# Tuning a minibinder against a Comamonadaceae GAF domain-containing protein

The binder covered a mixed surface on its target, a GAF domain-containing protein from Comamonadaceae. One side offered hydrophobic side chains and exposed loop backbone, while the other was more polar, with tyrosines beside charged residues. All structures and effects on binding described here came from prediction, not from bench experiments.

Target sequence: MKSRSRFIDEEAARLAVSLARPAIEAALRDAAVSGQHVLHLVVLDPASPPGACRFEEALLYEQTLGRQDRTTWDADYATYARDKAALSWRHGMDSRRLQLLEPHRLGAEDHLVWGGVCLDGIVVAASGAMPQWDETFSFWVAGALRAIAYERALSQAT

Starting binder (66 residues): MRERRRSIIEMAYLQYHPVLAANPDPEPLKRFERVARRVAKRYPPVPKTGGQFENFMRELQEALRE

A model of the two together, with the target as the first chain:
Amino acid sequence: MKSRSRFIDEEAARLAVSLARPAIEAALRDAAVSGQHVLHLVVLDPASPPGACRFEEALLYEQTLGRQDRTTWDADYATYARDKAALSWRHGMDSRRLQLLEPHRLGAEDHLVWGGVCLDGIVVAASGAMPQWDETFSFWVAGALRAIAYERALSQAT
Amino acid sequence: MRERRRSIIEMAYLQYHPVLAANPDPEPLKRFERVARRVAKRYPPVPKTGGQFENFMRELQEALRE
């Protein structure tokens, strides 16, 4: 799928998740982190802002780590992760920061569980673990993705 | 034990309404606690999965709108 971002496309998102995957999967084995041993990740195109497109057009990549059989999930983790991503996307903020510092911007239908982040315009969200862990895993992927974009920019400039 | 996890209501408080804690009127916080205790009866006191907490929060948000 074509990305609007010059340096962040579907392959970059897949690589970022692949880099974070070993640490995420190690954490997911701990029931205190994720009792279902599952994480659904959503990565958005940082060059597709709200107002310029619909959320579905900004969705760049998504992947489930751990438990793959969705019929055994005790919640719709994919929908929750997308809802978290949409909130962080609309506001350009981590959902935790939005809820703590700018609650006047929350809509009545917004999903209010932490797990969506906005790192320098890179939106990632996760659902499947406890809220602080969902947020942490989203940052790990976002950080990896930012590094990949920088390396691609350096390669192009040379 | 020092290792006890936060209750589902405690977690909801941290997620949902930091502004309620700053409000000099105590009634919104009292309503939150009353509704949260009612909804929490359908859930384990300490969530075992992220999904239990996320489903609880959705129900709590719906109940608070009523």
């Amino acid at each position: 799928m074509k990305s609007r971002s010059r340096f962040i496309d579907e392959e970059a998102a897949r690589l970022a998740v692949s880099l974070a995957r070993p640490a995420i999967e190690a954490a997911l084995r701990d029931a205190a982190v994720s009792g279902q041993h599952v994480l659904h990740l959503v990565v958005l195109d940082p060059a597709s802002p709200p107002g310029a497109c619909r959320f579905e057009e900004a969705l760049l990549y998504e992947q489930t780590l751990g438990r793959q059989d969705r019929t055994t999930w005790d919640a719709d983790y994919a929908t929750y992760a997308r809802d978290k991503a949409a909130l962080s996307w609309r506001h350009g903020m981590d959902s935790r920061r939005l809820q703590l510092l700018e609650p006047h911007r929350l809509g009545a239908e917004d999903h209010l569980v932490w797990g969506g982040v906005c790192l320098d315009g890179i939106v990632v969200a996760a659902s499947g673990a406890m809220p602080q862990w969902d947020e942490t895993f989203s940052f790990w992927v976002a950080g990896a993705l930012r590094a990949i974009a920088y390396e691609r920019a350096l390669s192009q400039a040379t | 034990m020092r290792e006890r996890r936060r209750s589902i209501i405690e977690m909801a408080y941290l997620q949902y309404h930091p502004v309620l804690a700053a409000n000099p009127d105590p009634e919104p916080l009292k309503r939150f606690e009353r509704v949260a205790r009612r909804v929490a009866k359908r859930y384990p006191p300490v969530p075992k999965t992220g999904g239990q907490f996320e489903n609880f929060m959705r129900e709590l948000q719906e109940a608070l709108r009523e």

At the start, binder helix 1 lay across target L100, P103, L112, W114 and P131. Helix 3 ran from target Y77 and Y80, past V113, to A108. Each trial made several binder substitutions in the parent, the best design up to that point, so the reasons offered for outcomes are inferences.

## The start of helix 3

Trial 1 combined M11I, P47Y and G51N, and was strongly disfavored by the calculation. In the parent, M11 rested on target P131, loop residue P47 grazed target M130, and the G51 backbone hydrogen-bonded to target Y77. The variant had no reliable pose, so its contacts could not be read. One possibility was that such a close backbone approach left no room for a side chain at 51.

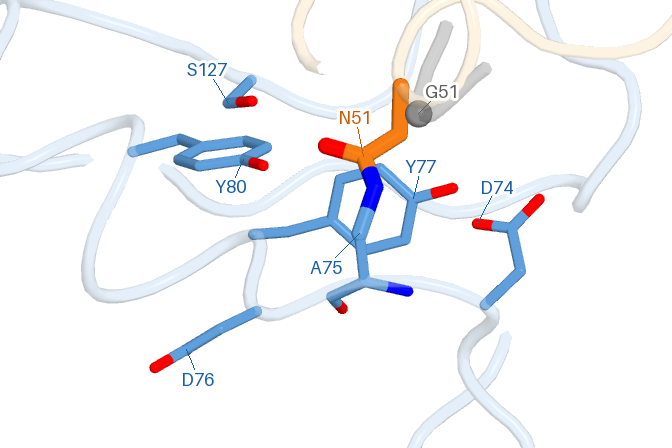
G51N near target D74, Y77 and Y80, with the old side chain in gray, the new one in orange and target residues in blue. In every panel, a dashed line is a polar contact in that particular model; some don't hold up in repeat predictions, and the text doesn't count them.

Trial 2, with R5I, G51Y and R58I, gave a much poorer predicted binder. Both arginines had been peripheral, R5 lying against target A32 and R58 skimming target Y80. Again the binder could not be placed with confidence. The shared loss of G51 made crowding near target Y77 a reasonable suspect, though it was not tested alone.

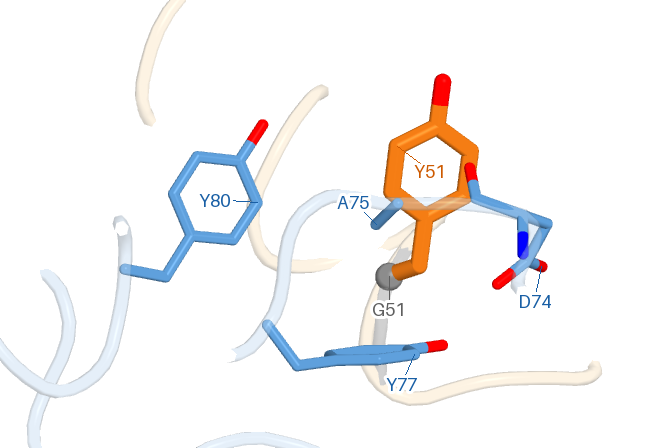
G51Y near target D74, A75, Y77 and Y80.

In trial 3, K48Q, F53W and E54D were expected to reduce affinity. Q48 gained a backbone hydrogen bond to target G35, but W53 kept only target P131 of the V113 and P131 pair that F53 had touched. D54 retained the salt bridge to target K84 and the hydrogen bond to S127, while losing target H111 and V113. A bulkier ring beside a shorter acid may have seated the helix less well.

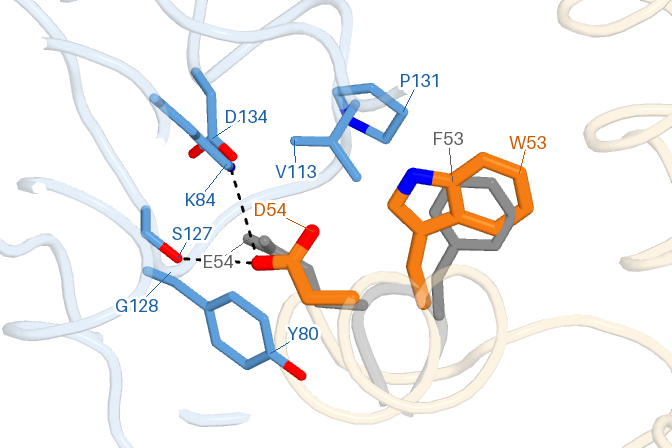
E54D and F53W among target Y80, K84, V113, S127 and P131.

## Helix 1 and the middle of helix 3

The R6V, L14F and Y16P set of trial 4 was disfavored by the calculation. Position 6 had no lasting contact either way. F14 packed against target W114 more than leucine had, but P16 largely gave up the tyrosine's contact with target L112. Proline lacks a backbone NH and may have distorted helix 1.

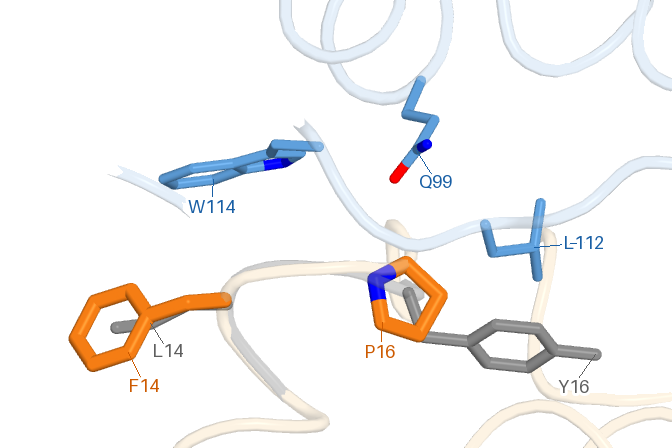
Y16P and L14F beside target Q99, L112 and W114.

Trial 5 introduced P18A, R37E and N55K, producing a poorer predicted binder. A18 still touched target L100, and position 37, in helix 2, stayed off the interface. K55 kept the hydrogen bond to the target D74 backbone but traded the one to target Y80 for packing on A75. The short amide may have been better suited to bridging D74 and Y80.

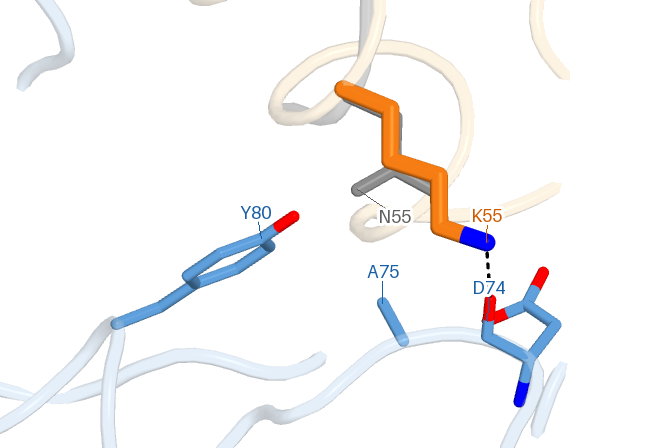
N55K beside target D74, A75 and Y80.

L14E, Q15H and Y16I, tested in trial 6, were expected to enhance affinity. E14 packed on target W114, which leucine had only brushed. H15 preserved the glutamine's hydrogen bond to the target W114 backbone and its packing on W114 and P131, then added target V113 and a bond from its own backbone to target Q99. I16 mostly withdrew from target L112, while binder M57 gained contact with it. Histidine plausibly suited this spot by offering both a flat ring and a polar group, although its share of the gain was not isolated. All three substitutions entered the parent.

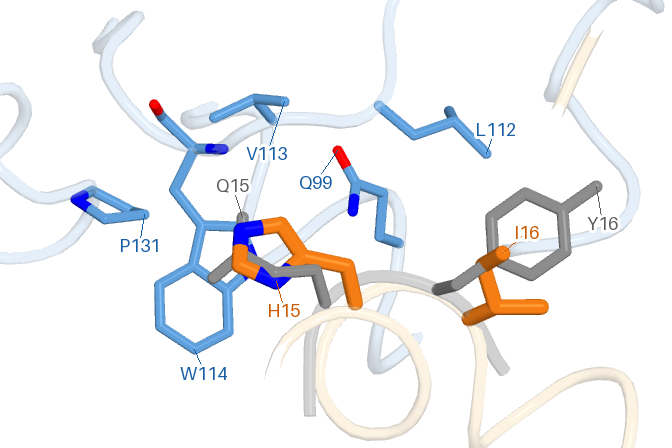
Q15H and Y16I with target Q99, L112, V113, W114 and P131.

Trial 7 brought in R2M, I16V and M57A, and the calculation disfavored it. Positions 2 and 16 lost only faint contacts. M57 had covered target L112 and V113, whereas alanine scarcely reached V113, and hydrogen bonds from binder H15, E54 and Q61 also disappeared. Removing hydrophobic bulk here probably loosened the surrounding interface.

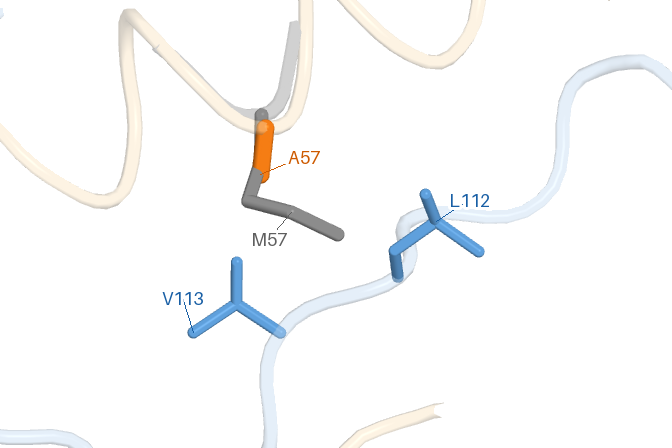
M57A opposite target L112 and V113.

With E3R, A22L and P45A, trial 8 yielded a better predicted binder. Loop positions 3 and 45 made no stable target contact before or after. L22 reached target P103 and H104, which alanine had not, and binder P18 replaced V19 against P103. Extending the hydrophobic face of helix 1 was the most visible explanation, though the loop changes could have contributed indirectly. This design became the parent.

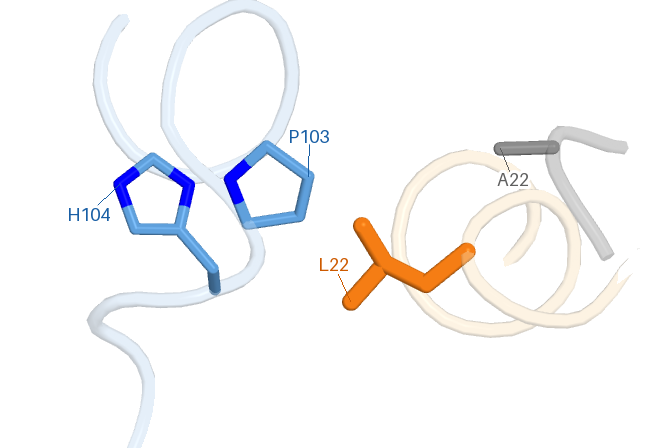
A22L beside target P103 and H104, with the old binder laid onto the new pose.

Trial 9 made H15F, K48E and R58A, and was expected to reduce affinity sharply. E48 remained marginal and A58 still touched target Y80. F15 packed on target L112, V113, W114 and P131, but the hydrogen bonds to Q99 and the W114 backbone were gone. Binder M11 and P18 lost packing too. A purely hydrophobic ring apparently could not replace one that also satisfied the target backbone.

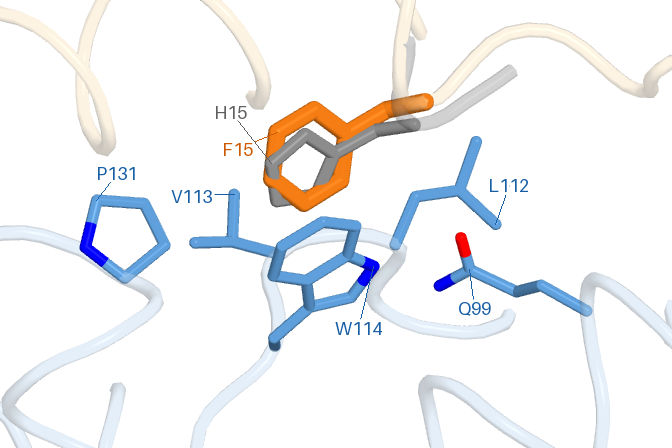
H15F with target Q99, L112, V113, W114 and P131.

## Helix 3 and its neighboring contacts

The calculation heavily disfavored trial 10, which carried L22F, E54R and R65A. F22 maintained the packing on target P103 and H104. R54 paired with target D83, but lost the glutamate's salt bridge to K84 and hydrogen bond to S127. A65 surrendered the arginine's hydrogen bond to the target A108 backbone and its packing on A108 and E109. The new salt bridge did not seem to make up for losses at both ends of this stretch.

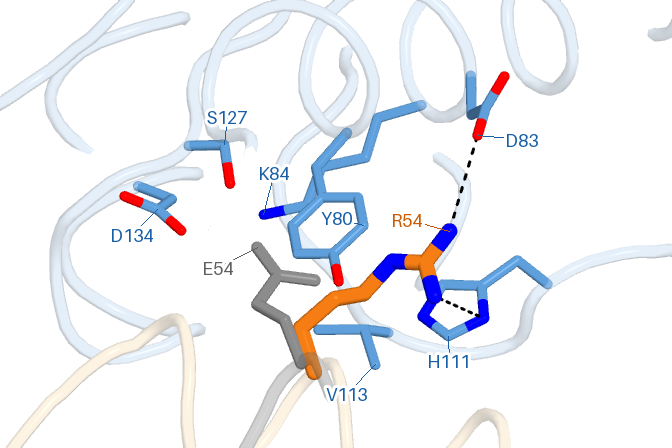
E54R among target Y80, D83, K84, H111 and S127.

H15D, E54D and R65L made trial 11 a far poorer predicted binder. D15 still bonded to and packed on target W114, but lost Q99, V113 and P131. D54 kept target K84 and H111 while losing S127 and V113, and L65 touched target A108 without a hydrogen bond. In both aspartate variants, position 54 held only part of the glutamate's network, suggesting that reach mattered as well as charge.

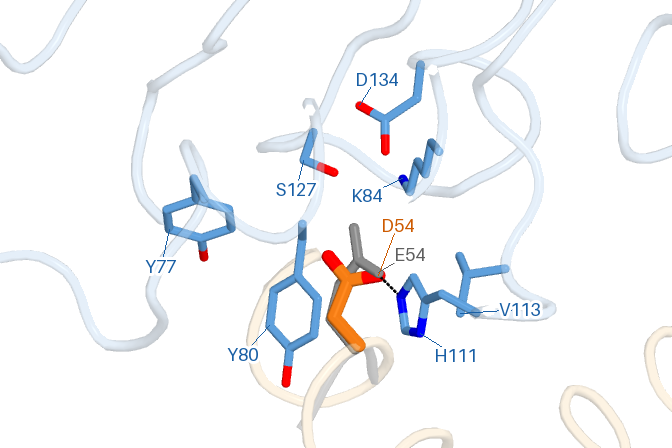
E54D among target Y80, K84, H111, V113 and S127.

For trial 12, K48R, F53Y and Q61M were expected to reduce affinity greatly. R48 gained a backbone hydrogen bond to target G35, and Y53 packed on target V113 and P131 as before. M61 stayed against target L112 but could not reproduce the glutamine's hydrogen bonds to the D110 and L112 backbone. That loss was a likely cost, and the tyrosine hydroxyl, which found no partner on the target, may have been another.

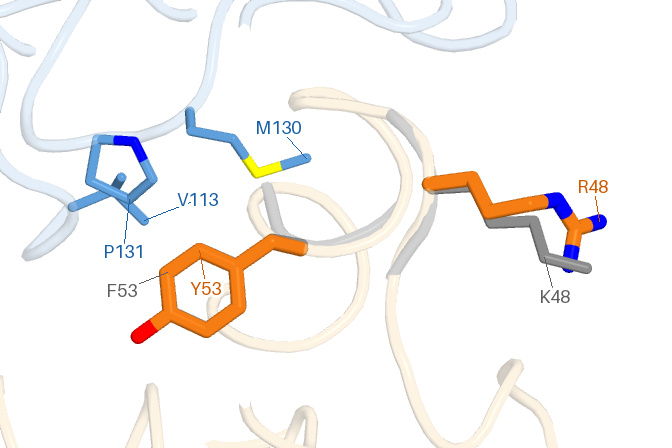
F53Y and K48R with target V113, M130 and P131.

Trial 13 tested L22F, R58M and Q61H and was also strongly disfavored by the calculation. This time F22 had no persistent target contact, while M58 retained the packing on target Y80. H61 touched target L112 but, like methionine, missed the backbone hydrogen bonds. Polarity alone seemed insufficient at 61 without the geometry of the glutamine amide.

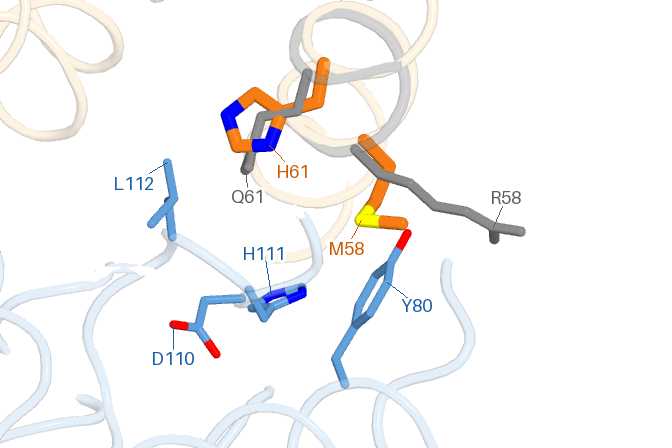
Q61H and R58M near target Y80, D110, H111 and L112.

A poorer predicted binder came from G50T, N55P and R65W in trial 14. T50 packed on target Y77, G128, A129 and M130, all only grazed by glycine. However, P55 lost the hydrogen bonds to target D74 and Y80, and W65 left the target A108 loop. Binder R58 gained polar contacts with target D83 and H111, but helix 1 lost contacts, so the gains may have come with a less favorable overall fit.

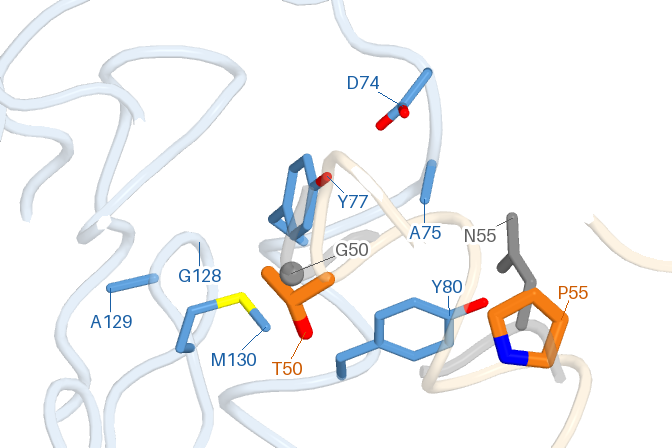
G50T and N55P with target D74, Y77, Y80, G128, A129 and M130.

Trial 15 combined F53L, E54K and N55D, with a large expected reduction in affinity. L53 kept target P131 but lost V113. K54 formed a salt bridge with target D134, which had been an unfavorable neighbor for glutamate, but now faced the like charge of K84. D55 still bonded to target Y80 and lost the D74 backbone, perhaps because a carboxylate cannot donate a hydrogen bond as an amide can.

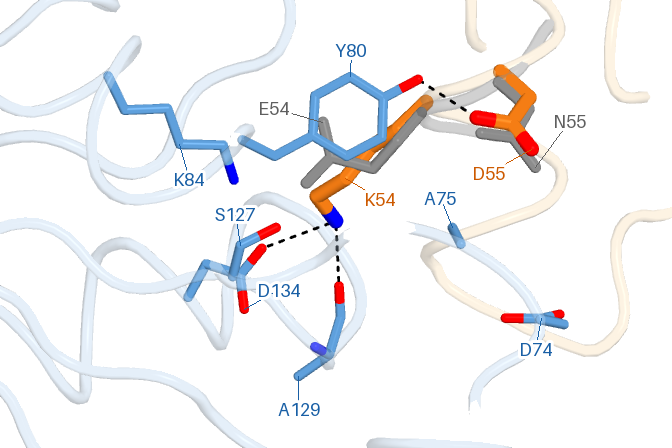
E54K and N55D among target D74, Y80, K84, A129 and D134.

## The contact faces of both helices

E14Q, L22W and G51N were strongly disfavored by the calculation in trial 16. No dependable pose emerged, leaving the fate of the parent's contacts with target W114, P103, H104 and Y77 unknown. Every variant that replaced G51 had behaved this way, which strengthened the case for crowding there.

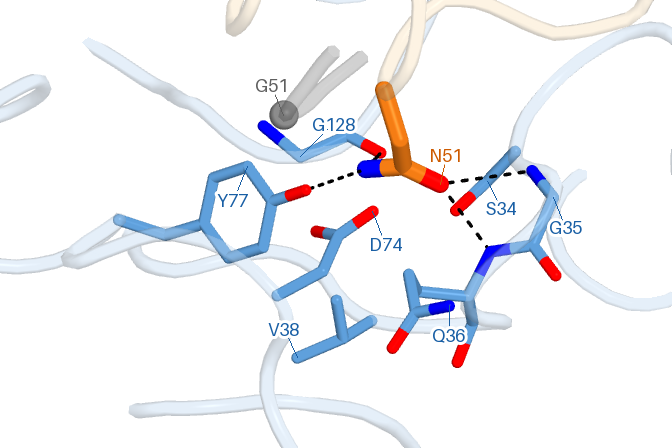
G51N near target G35, Q36, D74, Y77 and G128.

Trial 17, comprising E14H, L22A and E54Q, gave a much poorer predicted binder. H14 made only slight contact with target W114, and reverting to A22 removed the packing on target P103 and H104. Q54 hydrogen-bonded to target K84 and S127, but lacked the salt bridge and the bond to H111. Reduced hydrophobic coverage and the missing charge were both plausible causes.

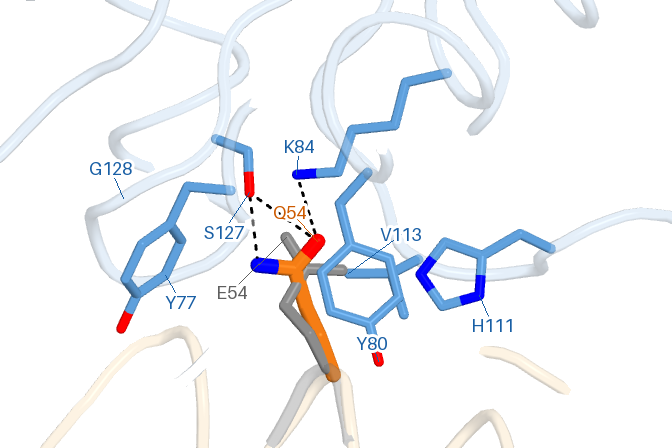
E54Q among target Y80, K84, H111, V113 and S127.

## The overall interface

The best design was the one from trial 8, carrying E3R, L14E, Q15H, Y16I, A22L and P45A. It was a far better predicted binder than the start, with a confidently modelled interface.

Final binder: MRRRRRSIIEMAYEHIHPVLALNPDPEPLKRFERVARRVAKRYPAVPKTGGQFENFMRELQEALRE

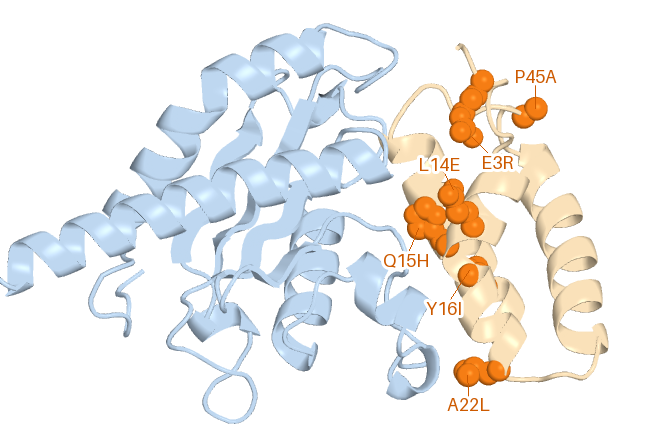
The final complex, with the target in pale blue, the binder in pale orange and side chains that differ from the start as orange spheres.

Although no substitution was tested alone, the predictions favored a hydrophobic contact face held in register by polar side chains. On helix 1, that meant H15 packing on target V113, W114 and P131 while bonding to the W114 backbone, flanked by M11 and E14. P18 and a medium-sized hydrophobe, L22, covered the region around target P103.

On helix 3, they favored glycine at 51 beside target Y77, with F53 and M57 over the patch around target V113. Glutamate at 54 had the length and charge to engage target K84, H111 and S127 together. N55, Q61 and R65 supplied hydrogen bond donors to the target backbone at D74, D110 and L112, and A108, respectively.

The predictions argued against adding a side chain at 51, shortening, neutralizing or reversing the charge at 54, trimming 22 or 57, and introducing proline at 16 or 55. They also disfavored designs that exchanged hydrogen bonds to the target backbone for hydrophobic packing alone.